# Varying a minibinder against a bacterial OmpR/PhoB-type domain protein

Target, an OmpR/PhoB-type domain-containing protein: MSMKDMDYQLHGFMIGKEIHFDIDNGRIYRLPASGTERSFIFGSIFFNGTMLQLFIYLLLHARHKKVTKDELLKNVWEENNLIPSTQRLWQVLNNLNKKLHLLGLPGDFILNMKGSGYIINYVDVTPIYYRISDLSLTSGREKE

Starting binder, 86 residues: QDLLVELIDASDGFEIRVRDDDGVYPAQKVKNPEIIRALRRAQEELRSLLERLRRSPGVVSREAVEDLNRAIDLLDRAIEALARRQ

Predicted structure:
Amino acid sequence: MSMKDMDYQLHGFMIGKEIHFDIDNGRIYRLPASGTERSFIFGSIFFNGTMLQLFIYLLLHARHKKVTKDELLKNVWEENNLIPSTQRLWQVLNNLNKKLHLLGLPGDFILNMKGSGYIINYVDVTPIYYRISDLSLTSGREKE
Amino acid sequence: QDLLVELIDASDGFEIRVRDDDGVYPAQKVKNPEIIRALRRAQEELRSLLERLRRSPGVVSREAVEDLNRAIDLLDRAIEALARRQ
Repeated sequence: MSMKDMDYQLHGFMIGKEIHFDIDNGRIYRLPASGTERSFIFGSIFFNGTMLQLFIYLLLHARHKKVTKDELLKNVWEENNLIPSTQRLWQVLNNLNKKLHLLGLPGDFILNMKGSGYIINYVDVTPIYYRISDLSLTSGREKE
Repeated sequence: QDLLVELIDASDGFEIRVRDDDGVYPAQKVKNPEIIRALRRAQEELRSLLERLRRSPGVVSREAVEDLNRAIDLLDRAIEALARRQ
């Protein structure tokens, strides 16, 4: 039995209590959830095509085990009809890390285990799923 | 386009920091009209996010909605205060 039999679609991730990754919009938000009446922080960070796919792949596959450089080049570049390159992977990872740091995530959120691969070095990462039937009914059935 | 807004309602006025795609704008380098535009953009993005979260059952909590609304209200107060200082 597979996830398709349950008819769910990945919508995004919550990272800690304040970070919401919205895959459909290719954006990651730092939500104003500090709860004070006198201050807030809000962030809205855009991920472009390859950076978005790289981050999705890492969040799906690198939370409990490492993923290798060759695995990233295959699944993020080759499977998307892009020319794989170690230099491009490093450039995209560097830019991704800068964006994550801007949102307040630690510098080692994506940990490079030199010579061995990459792992998400953060425990509070929660995938968010929708039932597909709920999405298809939004225009006609939202009254409950 | 990337946006980060930090806003603090301090006793001597609002403390505001804005960053975008081109890097960091220290508060002393951002003029009031540019600050007001950034605050209005943040407000628009918060309202849009709130609507998307309401369409996403199981993601939106009452507390999250309240936090987003409080941020929108604080942005309104900051925009009004900045506009009065012309």

The binder's first strand pairs backbone to backbone with the target's R38–S44 stretch. Its two helices lie against target F40, F42, Y29 and L31, while salt bridges join binder D2, D9 and R52 to target K99, R38 and D22, respectively.

Structures and binding changes here are computed, not measured, and reflect how a structure prediction model rates each interface. Every variant is built on and compared with the best design so far, the incumbent.

## D67→N

What happens when this second-helix aspartate becomes a neutral amide?

Prediction: Binding weakens, and the starting design remains the incumbent. D67 only grazes target P32, A33 and G35, whereas N67 hydrogen-bonds to the backbone of target K17. The binder shifts, and its L75 leaves target F40, so the new bond may come at the expense of packing elsewhere.

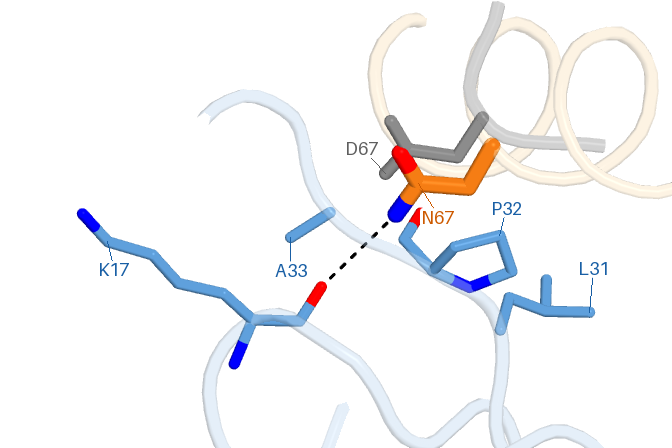
D67→N near target K17, P32 and A33, with the old binder laid onto the new pose, the old side chain gray, the new one orange and target residues blue. These views use one predicted model apiece and draw its polar contacts as dashes; the description keeps to bonds found in a majority of the models.

## D2→V + L7→I

How do a valine near the N-terminus and an isoleucine in the first strand fare together?

Prediction: Binding is essentially unchanged, and neither is kept. V2 still touches target I45 but cannot make aspartate's salt bridge to target K99 or its hydrogen bond to target F46. Binder Q1 now pairs with that residue's backbone, perhaps compensating. I7 keeps leucine's contacts with target F40.

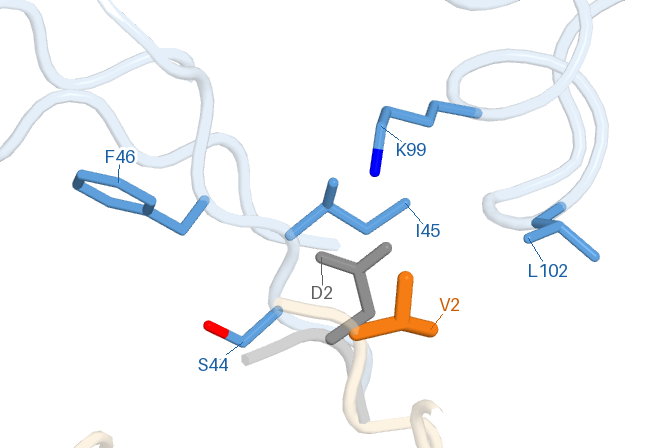
D2→V beside target I45, F46 and K99.

## L4→I

Does moving the branch point of this first-strand side chain matter?

Prediction: The change weakens binding and is dropped. L4 brushes target I41, F42, G43 and L102, while I4 rests more fully against target G43, I45 and L102. The contacts do not explain the loss.

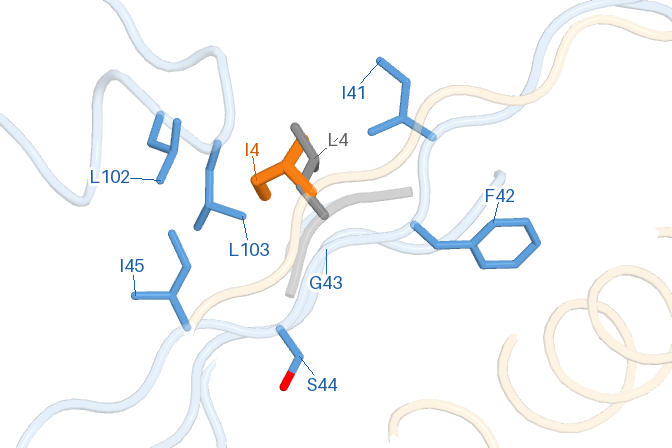
L4→I among target G43, I45 and L102.

## L7→V

What does a shorter side chain do at this position in the first strand?

Prediction: Binding strengthens, making this variant the incumbent. Like leucine, V7 pairs with the backbone of target F40 and packs against that residue. Valine's preference for strands may help, although isoleucine shares it and brings no gain alongside D2→V.

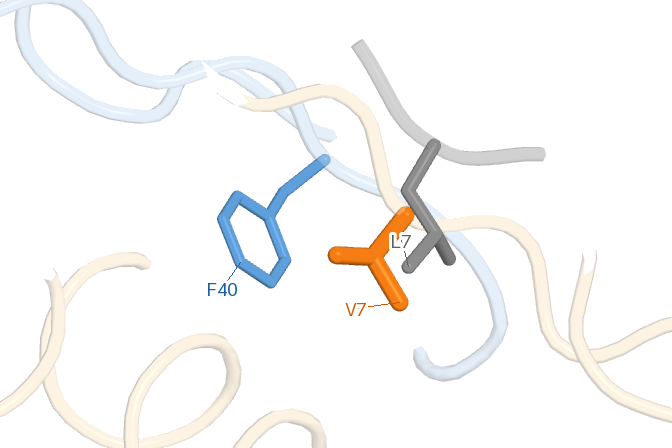
L7→V against target F40.

## E45→D

What follows from shortening this first-helix acid by one carbon?

Prediction: Binding weakens sharply, so E45 stays. In the incumbent it forms a salt bridge with target R27 and lies against target F42. Aspartate may lack the reach for these, but the variant cannot be placed reliably enough to tell.

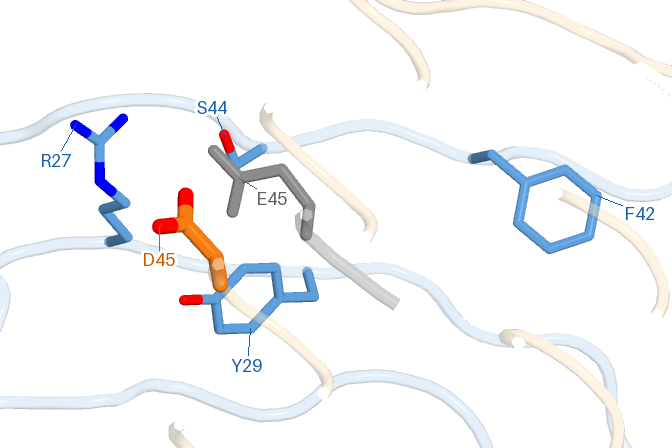
E45→D with target R27, F42 and S44.

## D2→E

And what follows from lengthening the acid near the N-terminus?

Prediction: Binding is much weaker, and the change is discarded. D2 contacts target I45, F46 and K99, while the glutamate variant has no trustworthy pose. Since valine is tolerated here alongside L7→I, a lost salt bridge alone seems an unlikely cause. The longer side chain may fit poorly.

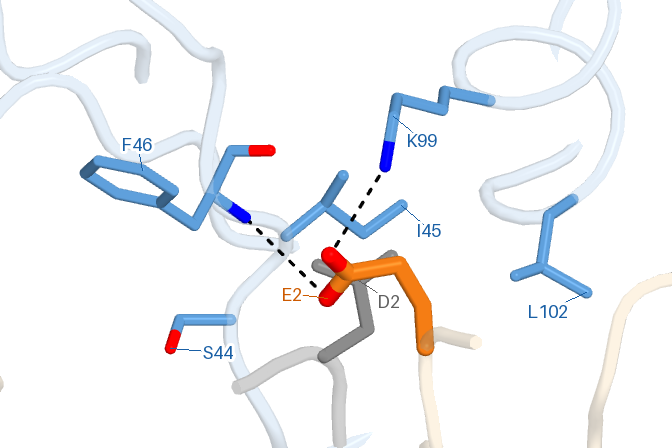
D2→E near target I45, F46 and K99.

## A42→Q

How does glutamine compare with alanine in the first helix?

Prediction: It weakens binding greatly, and A42 remains. Alanine's methyl group sits against target F42. A larger, polar side chain could crowd that ring, though the model finds no dependable arrangement to confirm this.

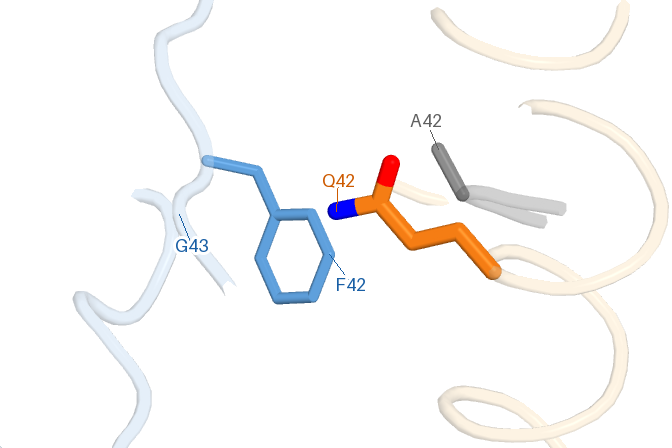
A42→Q by target F42 and G43, with the variant laid onto the earlier design's pose.

## L74→M

What is the effect of an unbranched hydrophobic residue in the second helix?

Prediction: It strengthens binding, and M74 joins V7 in the incumbent. Both leucine and methionine lie against target R38, S39 and F40. With the partners unchanged, flexible methionine may simply follow this surface more closely.

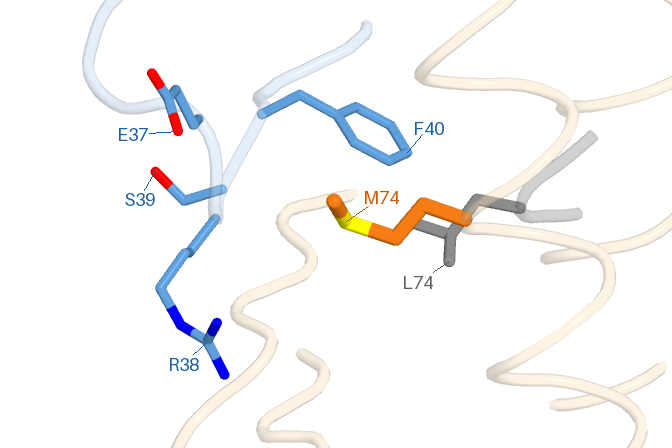
L74→M along target R38, S39 and F40.

## D21→T + L68→Y

How does the binder respond to a loop threonine plus a second-helix tyrosine?

Prediction: Binding weakens markedly, and both changes are dropped. D21 skims target K99 and L102, while T21 lies against target K98 and K99. L68 rests on target P32, but Y68 meets target H20 and L31 instead, and binder L53 loses target H20. Tyrosine's bulk or the loss of an acid near lysine could be responsible.

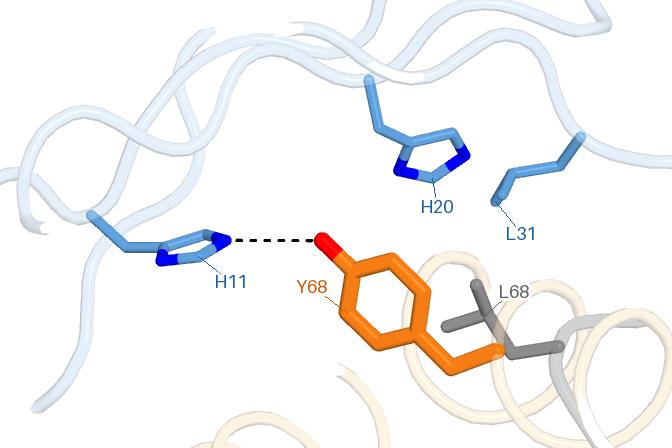
L68→Y near target H20 and L31, with the old binder laid onto the new pose.

## D9→E + L49→P

What comes of a longer acid in the first strand and a proline in the first helix?

Prediction: Binding stays about level, and the incumbent stands. E9 retains the salt bridge and packing with target R38 but loses the backbone hydrogen bonds. L49 covers target Y29 and L31, whereas P49 only brushes target H11, D22 and N25. Proline usually disrupts helices, and the pose does shift. Binder L46 takes over target Y29 and L31, which may cushion the loss.

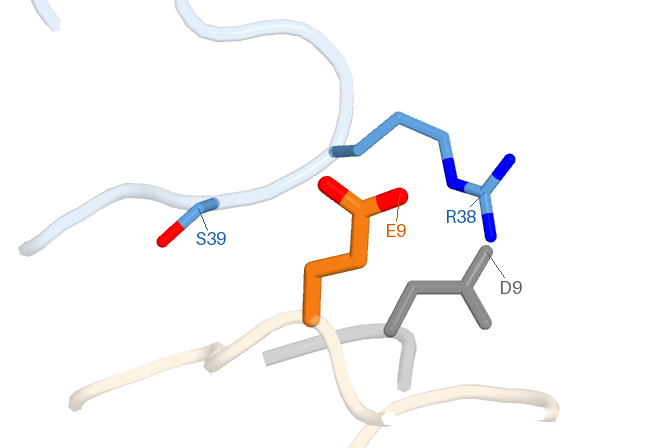
D9→E beside target R38 and S39.

## D67→N with V7 and M74

How does asparagine at position 67 behave in the present incumbent?

Prediction: Binding weakens severely, so D67 is retained. The residue trades packing on target A33 for a hydrogen bond to the backbone of target K17, as seen earlier. Binder E45 loses target F42, and binder L46 loses target P32. Again, the new bond may favor a poorer overall fit.

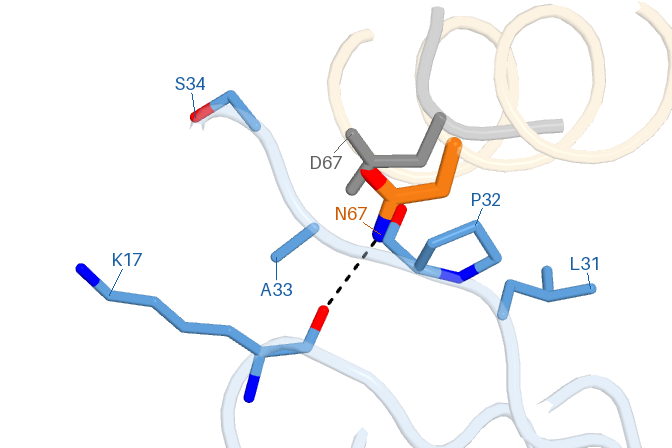
D67→N with target K17, P32 and A33, the old binder laid onto the new pose.

## L4→I + R19→Q

What happens when isoleucine at position 4 comes with a glutamine in the second strand?

Prediction: The pair strengthens binding, and both changes enter the incumbent. Position 4 exchanges target I41 for I45 while keeping target L102. R19 packs against that same leucine, which Q19 hardly reaches. Removing a positive charge may suit this hydrophobic patch near target K99. However, R19→Q is never tried alone, and L4→I alone is predicted to weaken an earlier incumbent, so neither can take the credit.

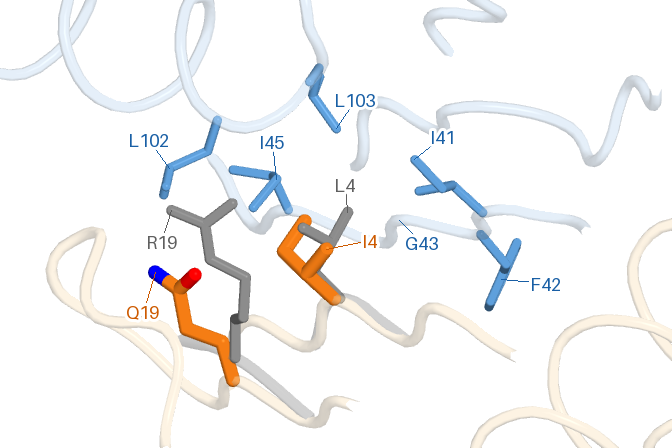
L4→I and R19→Q around target I41, I45 and L102.

## V60→F

What does an aromatic ring do in the loop between the helices?

Prediction: Binding hardly changes, and V60 stays. Valine touches target M14, while phenylalanine also reaches target H20 and L31. The wider hydrophobic contact brings no evident benefit.

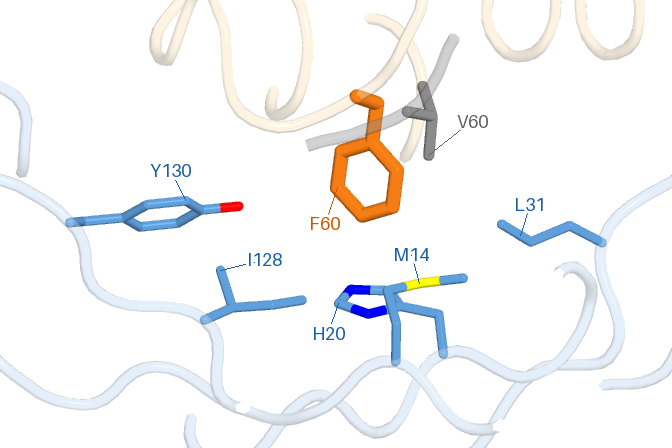
V60→F among target M14, H20 and L31.

## D9→E

How does glutamate at position 9 fare on its own?

Prediction: Binding is about the same, so D9 is kept. E9 preserves strand pairing and packing with target R38, giving up a further hydrogen bond from its backbone. This position appears to accept either acid.

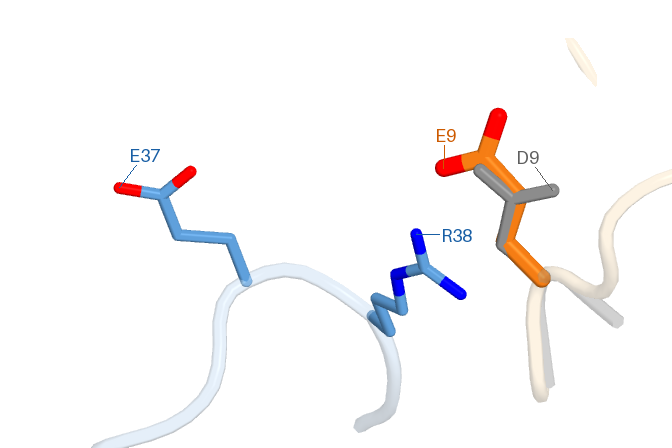
D9→E next to target E37 and R38.

## A42→M

How does a long, nonpolar side chain compare with this first-helix alanine?

Prediction: It weakens binding substantially and is not kept. A42 touches only target F42, while M42 extends to target G43 and S44. Binder E45 loses target F42, and binder Q1 loses its hydrogen bond to target R27. Polar glutamine and nonpolar methionine both fare badly here, suggesting that size is the problem.

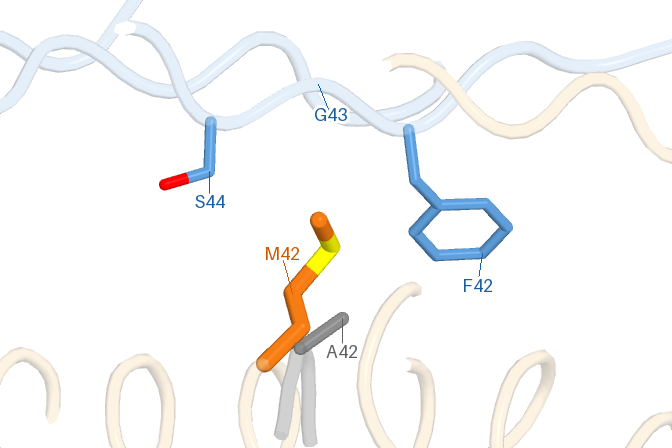
A42→M against target F42, G43 and S44, with the old binder laid onto the new pose.

## S56→Y + D67→N

What results when a loop tyrosine accompanies asparagine at position 67?

Prediction: Binding is roughly unchanged, and the incumbent holds. Y56 keeps serine's packing on target Y130 but not its hydrogen bond. Where D67 touches target A33, N67 lies along target P32, A33 and S34, hydrogen-bonding to the serine rather than to target K17. That placement may be why asparagine is tolerated here, but the tyrosine and the newer incumbent could each be responsible.

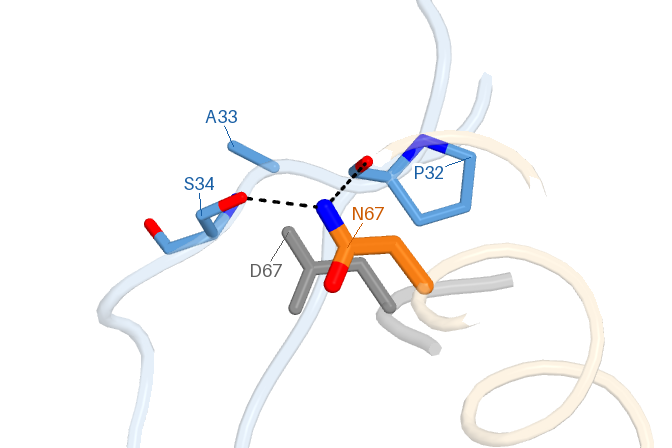
D67→N beside target P32, A33 and S34.

## The resulting design

The best design carries L4→I + L7→V + R19→Q + L74→M. It is predicted to bind far more strongly than the starting binder, with a confidently modelled interface.

Final sequence: QDLIVEVIDASDGFEIRVQDDDGVYPAQKVKNPEIIRALRRAQEELRSLLERLRRSPGVVSREAVEDLNRAIDMLDRAIEALARRQ

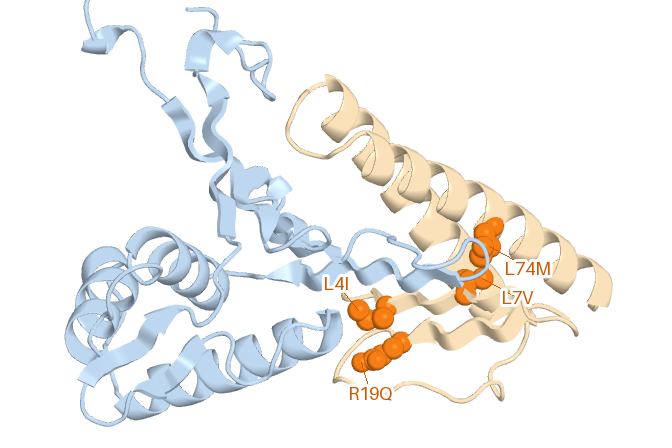
The final complex, with the target pale blue, the binder pale orange and the side chains that differ from the start as orange spheres.

## What this target wants

The predictions favor a binder strand paired with target R38–S44, backed by hydrophobic packing on target F40 and F42. Around F40, they prefer compact valine at binder position 7 and flexible methionine at 74. Against F42, binder position 42 should stay small, with full-length glutamate nearby at 45. The target's I45–L102 patch suits binder I4 together with Q19.

At the edges, aspartate is preferred to glutamate at binder position 2, while either serves at 9. Binder R52 bridges to target D22 but is never varied.

The predictions argue against bulk at binder position 42, asparagine alone at 67 and the D21→T + L68→Y pair. They also discourage adding contacts for their own sake, since several variants here touch more target residues with no gain in modelled binding.